# A nanobody against a cyanobacterial LysR family regulator

The binder covers a mostly helical surface of a LysR family transcriptional regulator from Cyanophyceae, where nonpolar side chains lie among charged and polar ones.

Target sequence: MFPFRQSFSGSCPHPNWDDLDFRHLKFAVAVAEQQSFVKAADHLQIDQGFLSRQIRLLEKRLGFELFDRRRRSPLTLTEAGKVFIKEACFILAHTQHAIESANKSIEAKKVV

Starting nanobody: EVQLVESGGGLVQAGGSLRLSCVASGIDGKRILMAWYRQPPGNERDWVATIALDDARYADSVKGRFTVSRDNAKNTLYLQMNSLEPEDTATYYCWDLVNRIWGQGTLVTVSS

Predicted structure:
């Protein structure tokens, strides 16, 4: 007898990473670096309202807030935000490493 | 304009130590995702280390010998290099992944 899928009636679904946009990681790290939605949007050269909505969407999908909006200046990370942003940083760095490694594989074939 | 400037390179004997600095200018906010890369003479750039918030990860070839740190008040990233080997000879670059900015590099030569 195979186990049935479990579901929770009347509760919000747990976030899953299938709904996460990789671009949101870059947005979240940029906001953390600039400590301001306005400055991060200006730096990214995108609309501030769009950036704010994308970060709010990310937080909704994660099920926790990344930023403590009750503190006006500078914008700070929540405790969960510190953990998530750190891991997001290493995901971004590893993606860059993967691209570089693939390029080295291509260049090695050209020498042959 | 955002700029990264490396310094602290030079000639050092095998077994010696150097500390590299990377100063960021023209950036408002914190640098939370930074990396060190190196380019040996005649070779492609290789990843050395990444720092994300207060945590760092290292290439296997430098683990236990190199330490990344930073001083956020000075917008400065450091690379402490101990037990240097001739194979560590390279131009060392700091990298701001989010802003896609490389420094100009600082040359480290390790002699036998």

All structures and effects on binding here come from computer prediction, not experiment. Numbering is sequential along each chain, without an antibody scheme. Each round alters the best binder so far, called the reference. Substituted residues belong to the binder, and the residues they contact belong to the target.

## The helices under the binding loops

Round 1 is R31T+I32L+A52L. In CDR1, Arg31 grazes Glu33 and Gln34, while Ile32 packs against Val29, Glu33 and Cys89. In CDR2, Ala52 rests on Cys89 and Phe90. Predicted affinity is far lower, and no reliable pose emerges. Crowding at position 52 is one possible cause.

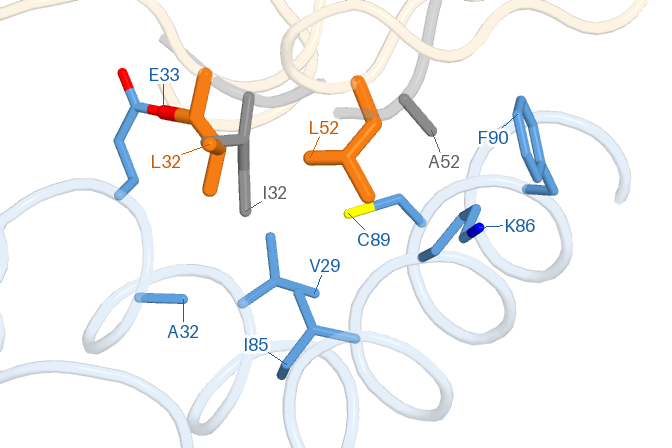
I32L and A52L near target Val29, Glu33, Cys89 and Phe90, with old side chains gray, new ones orange and target residues blue. Only one of the repeated predictions is pictured each time, with dashes for its possible hydrogen bonds; some don't hold up in repeat predictions, and the text doesn't count them.

Round 2 tries L33Y+A52M+L97V. Leu33 touches Cys89 and Leu92, Ala52 sits as before, and Leu97 in CDR3 covers Leu92, Ala93 and Gln96. The modelled interaction gets much weaker, again without a dependable pose. Both rounds enlarge Ala52, suggesting limited room, though neither isolates it.

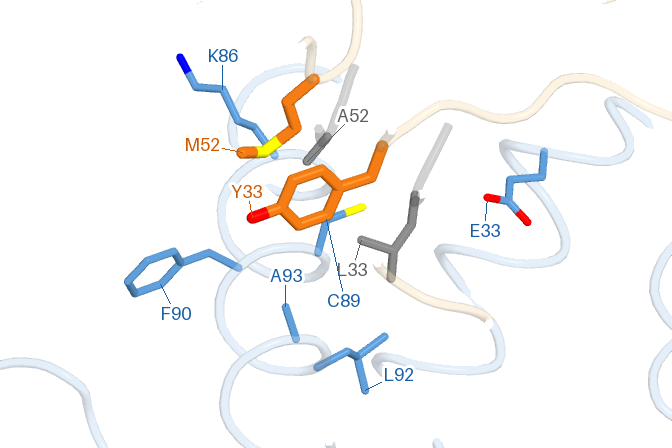
L33Y and A52M beside target Cys89, Phe90 and Leu92.

Round 3, D28P+I32L+D55G, changes Ile32, an aspartate skirting Gln34 and Lys39, and another paired with Lys86. Predicted binding holds level. Leu32 shifts toward Ala32, and Pro28 makes a backbone hydrogen bond to Gln34. The binder's Asp54 takes over the Lys86 salt bridge, perhaps compensating for Gly55.

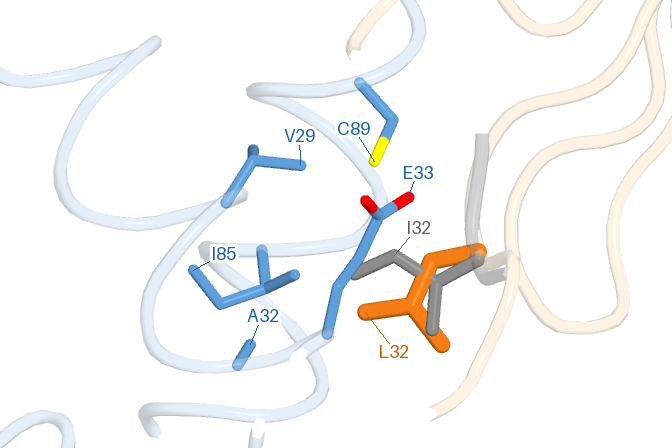
I32L among target Val29, Ala32, Glu33 and Cys89.

In round 4, K30N replaces a lysine that leans on Gln35 and bonds backbone to backbone with Glu33. Predicted affinity hardly moves. Asn30 loses the packing but keeps the hydrogen bond, which needs no particular side chain.

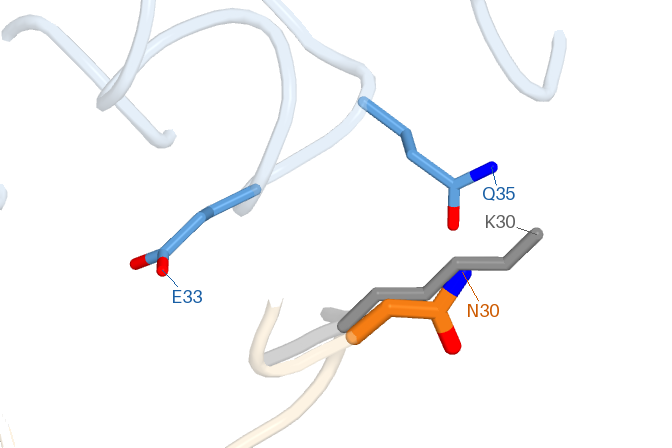
K30N next to target Glu33 and Gln35.

Round 5 combines R31L+D55E+R100G. Arg31 is marginally in contact, Asp55 meets Lys86 and Phe90, and Arg100 lies near the like-charged Lys26. The variant performs about equally in silico. Glu55 preserves the packing and salt bridge, while Leu31 and Gly100 contribute little contact.

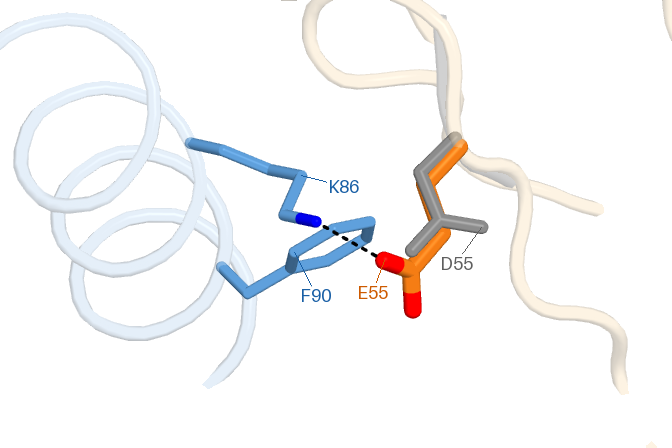
D55E with target Lys86 and Phe90.

Round 6 makes L97Y alone, where leucine covers Leu92, Ala93 and Gln96. It is predicted to stabilize the complex and becomes the reference. Tyr97 packs on Ala93 and Gln96, and the binder's Trp95 gains a hydrogen bond to Gln96. The broad ring probably suits this partly polar helix face and may help position Trp95.

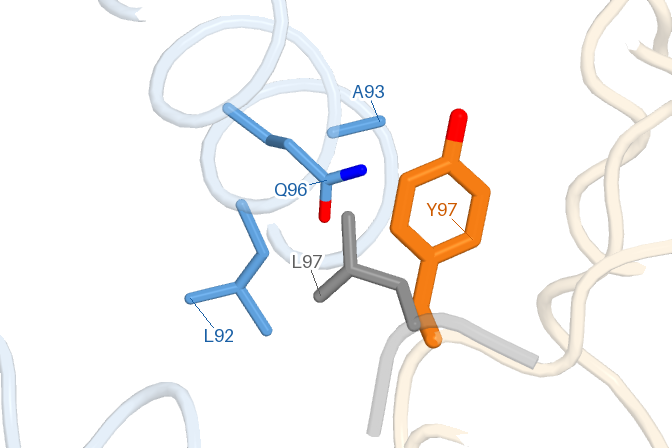
L97Y against target Leu92, Ala93 and Gln96.

## CDR1 and the surface around target Glu33

Round 7 is D28L+K30D+L33Y. In this reference, Asp28 pairs with Lys39, Lys30 holds Glu33 and Gln35, and Leu33 touches Cys89 and hydrogen bonds through its backbone to Glu33. The variant is predicted to bind worse. Tyr33 reaches Val29, Cys89 and Ala93, but Leu28 and Asp30 largely disengage. Extra negative charge near Glu33 may contribute.

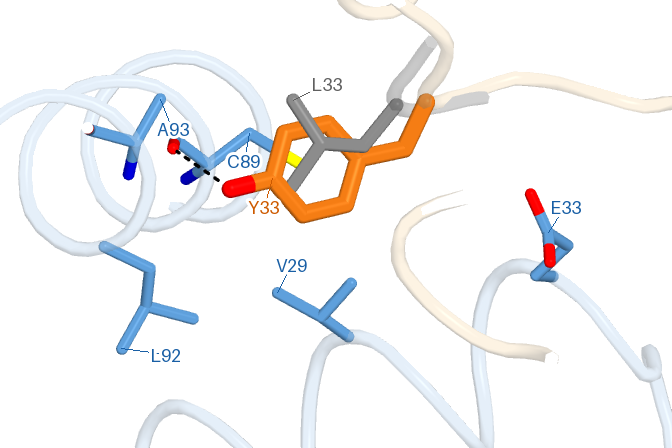
L33Y near target Val29, Cys89 and Ala93.

Round 8, K30R, exchanges the lysine beside Glu33 and Gln35. The modelled interaction is essentially unchanged. Arg30 retains the backbone bond without the Gln35 packing, suggesting that this packing matters little.

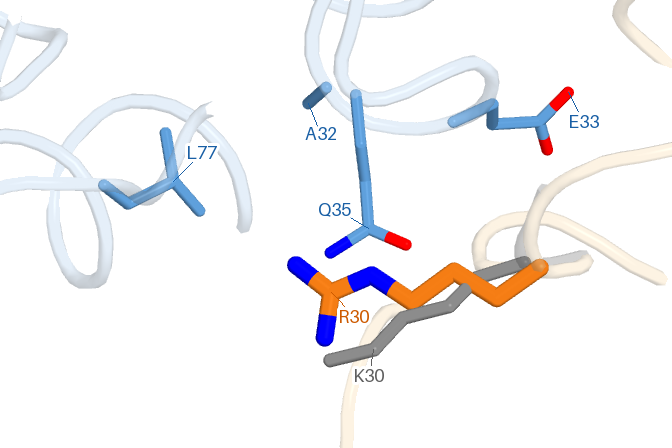
K30R beside target Glu33 and Gln35.

Round 9 isolates L33Y, replacing the leucine on Cys89. Predicted affinity is lower. Tyr33 hydrogen bonds to the backbone of Cys89 and Ala93, yet the binder's Ile32 leaves Val29 and Cys89, and its Trp95 loses Gln96. With these neighbours, the ring seems to disturb more than it adds.

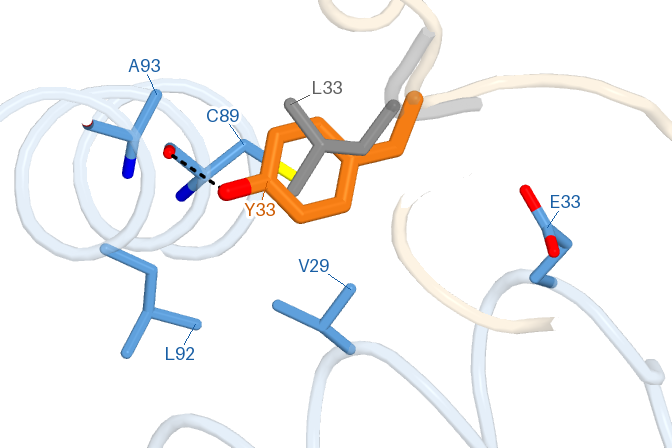
L33Y among target Val29, Glu33, Cys89 and Ala93.

Round 10 brings D28E+R31I+L53R. Asp28 pairs with Lys39, Arg31 now pairs with Glu33, and Leu53 lies across Lys82, Ile85 and Lys86. The variant underperforms heavily in silico. Glu28 keeps its salt bridge, Ile31 cannot form one, and Arg53 makes only glancing contact. A positive charge plausibly fits poorly between two target lysines.

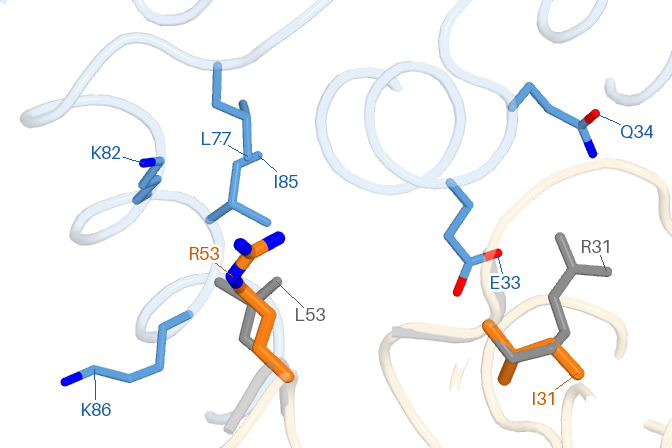
L53R and R31I with target Glu33, Lys82, Ile85 and Lys86.

In round 11, G29T adds a side chain where glycine skims Glu33, Gln34 and Gln35. Predicted binding stays about the same. Thr29 packs on Gln34, a gain perhaps offset as the binder's Asp28 loses Lys39 and its Lys30 loses the Glu33 bond.

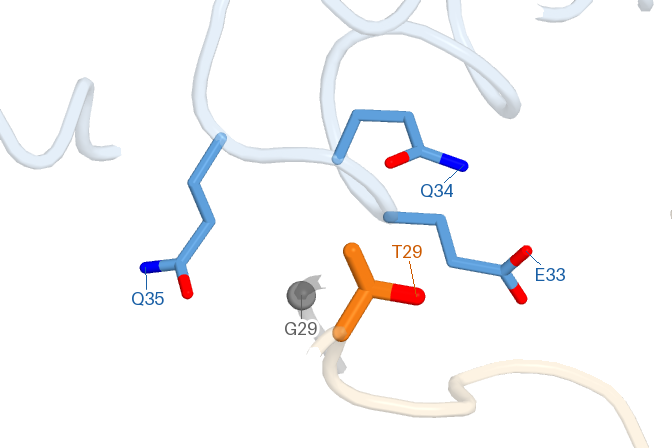
G29T near target Glu33, Gln34 and Gln35.

Round 12 tests G29D+I32L+Y97M, altering that glycine, the isoleucine on Val29, Glu33 and Cys89, and the tyrosine on Ala93 and Gln96. It is predicted to destabilize the complex greatly. Asp29 hydrogen bonds to Gln34 but brings negative charge close to Glu33. Leu32 moves toward Ala32, and although Met97 still packs, the binder's Trp95 loses its Gln96 bond. Repulsion and removal of the ring could both matter.

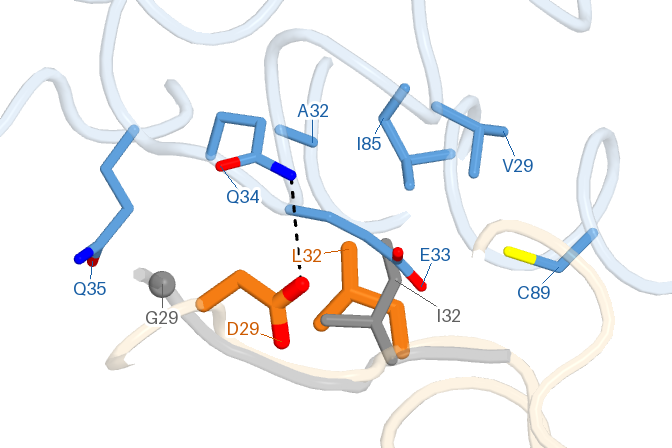
I32L and G29D around target Ala32, Glu33 and Gln34.

## The target's Lys82–Lys86 patch and the Glu33–His43 region

Round 13, L53I, reshapes the residue spanning Lys82, Ile85 and Lys86. Predicted affinity is comparable. Ile53 gives up Lys82 but keeps the other two, which apparently suffice.

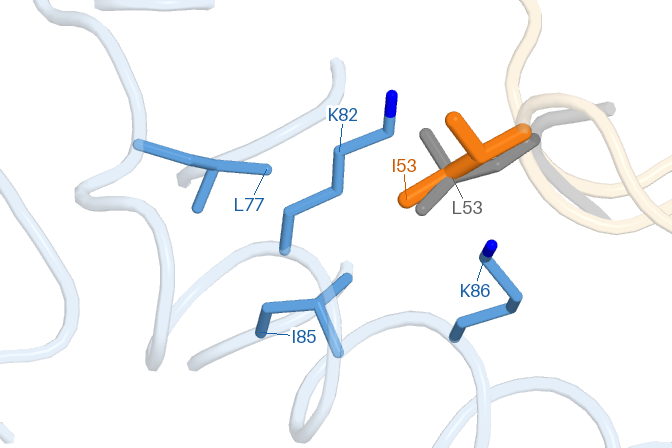
L53I against target Lys82, Ile85 and Lys86.

Round 14 is I32L+L53M+N99Q. Ile32 meets Val29, Glu33 and Cys89, Leu53 covers the lysine patch, and Asn99 hydrogen bonds to His43. The modelled interaction gets stronger, and all three are carried forward. Leu32 packs on Ala32 and Glu33, while Met53 and Gln99 retain their predecessors' partners. Flexible methionine may fit the lysines' hydrocarbon stems well, but the contacts do not clearly explain the gain.

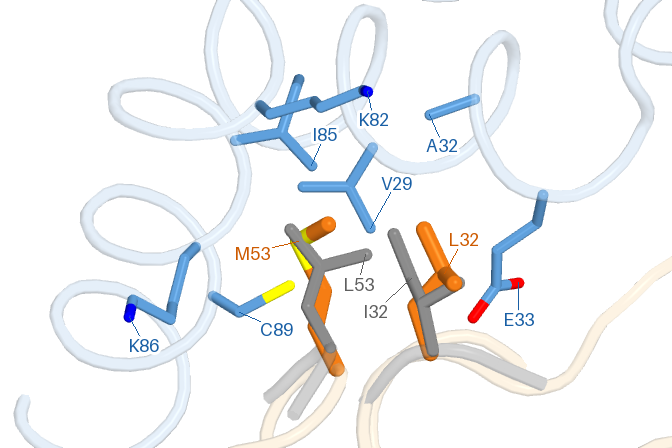
I32L and L53M with target Ala32, Glu33, Lys82, Ile85 and Lys86.

Round 15 repeats K30R on the new reference, where Lys30 still touches Glu33 and Gln35. No real change is predicted. Again only the backbone bond remains.

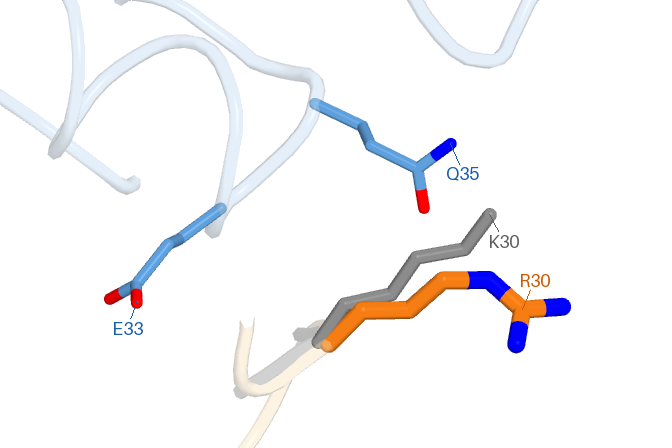
K30R alongside target Glu33 and Gln35.

Round 16 introduces G29R+L33I+V98H. Gly29 brushes Glu33 and Gln34, Leu33 rests on Cys89, and Val98 on Glu33. This design is predicted to bind worse. Arg29 pairs with Glu33 and Ile33 adds Leu92 and Ala93, but His98 makes little contact. The binder's Asp28 and Lys30 lose their bonds to the target, so CDR1 may be displaced.

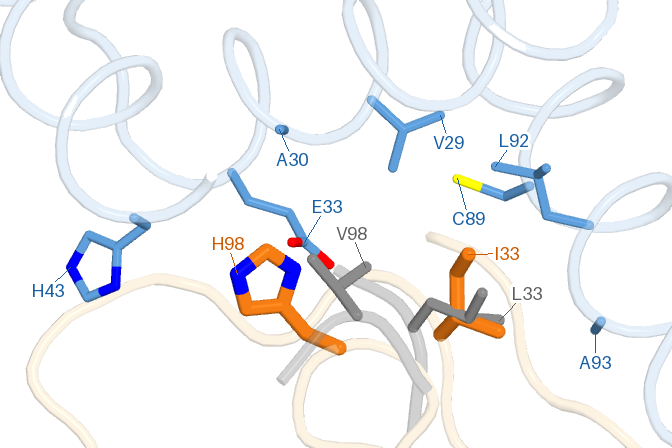
L33I and V98H near target Glu33, His43, Cys89 and Leu92.

Round 17, R31G, removes the arginine paired with Glu33. It underperforms in silico. Gly31 scarcely reaches Glu33, and the binder's Trp95 loses its Gln96 bond. The salt bridge probably goes without replacement here.

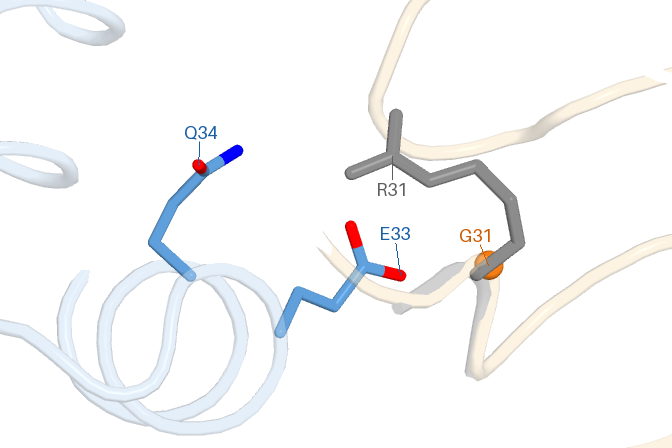
R31G beside target Glu33 and Gln34.

Round 18 joins R31G+L33Y+V98F, replacing that arginine, the leucine on Cys89 and the valine on Glu33. Predicted affinity is higher, and this becomes the reference. Gly31 now makes a backbone hydrogen bond to Glu33, Tyr33 packs on Val29, Cys89 and Leu92, and Phe98 spans Ala30, Glu33, Gln34 and His43. R31G and L33Y each underperformed alone, the latter on an earlier reference. The rings may fill the surface together while glycine lets the loop settle, but no single substitution can be credited.

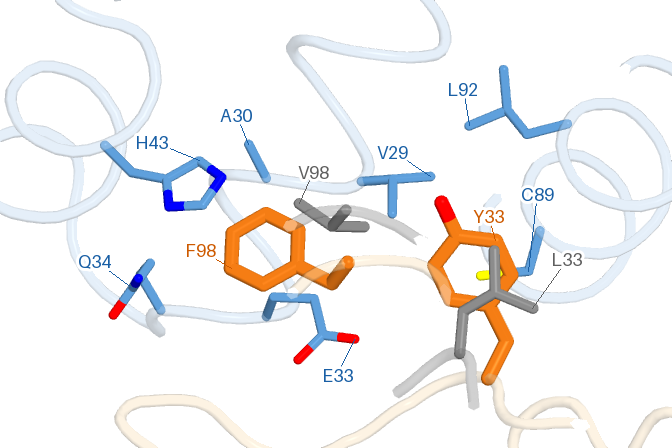
L33Y and V98F among target Val29, Ala30, Glu33, His43 and Cys89.

Round 19 is G29D+L32Y+F98P. Gly29 lightly touches Glu33 and Gln34, Leu32 packs on Ala32 and Glu33, and Phe98 extends from Ala30 to His43. The modelled interaction gets far weaker. Asp29 again approaches Glu33, Tyr32 and Pro98 pack only on Glu33, and several CDR1 backbone bonds disappear. Repulsion and lost packing are both likely contributors.

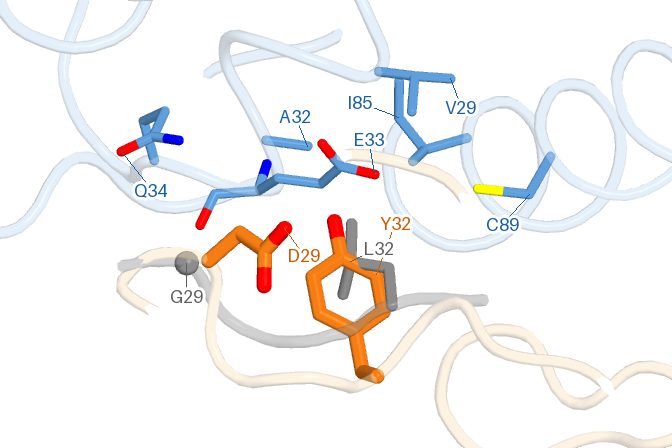
L32Y and G29D near target Ala32, Glu33 and Gln34.

## What the target's surface favors

The best design comes from round 18 and carries R31G+I32L+L33Y+L53M+L97Y+V98F+N99Q. It is predicted to bind far better than the start, with a confidently modelled interface.

Final nanobody: EVQLVESGGGLVQAGGSLRLSCVASGIDGKGLYMAWYRQPPGNERDWVATIAMDDARYADSVKGRFTVSRDNAKNTLYLQMNSLEPEDTATYYCWDYFQRIWGQGTLVTVSS

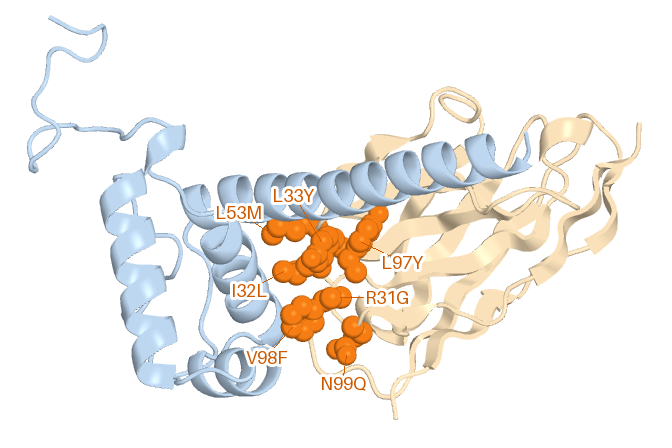
The final complex, target pale blue and binder pale orange, with side chains that differ from the start as orange spheres.

The predictions favor a CDR1 whose backbone at positions 30 to 32 hydrogen bonds to target Glu33, with leucine at 32 and latitude in the side chain at 30. They favor tyrosine at binder position 97, against target Ala93 and Gln96. Tyrosine at 33 and glycine at 31 are favored only together with phenylalanine at 98.

In CDR2, the models favor a small residue at 52 against target Phe90, a nonpolar one at 53 over Ile85, and an acid at 54 or 55 for Lys86. The binder's Arg57 pairs with target Glu87, and its framework Tyr37 and Asp46 hold Glu100 and Lys104, though none of these was varied.

The predictions argue against bulk at binder position 52, arginine at 53, aspartate at 29, and tyrosine at 32 with proline at 98, all on evidence from combined substitutions. Above all, they favor side chains that add packing while preserving their neighbours' hydrogen bonds.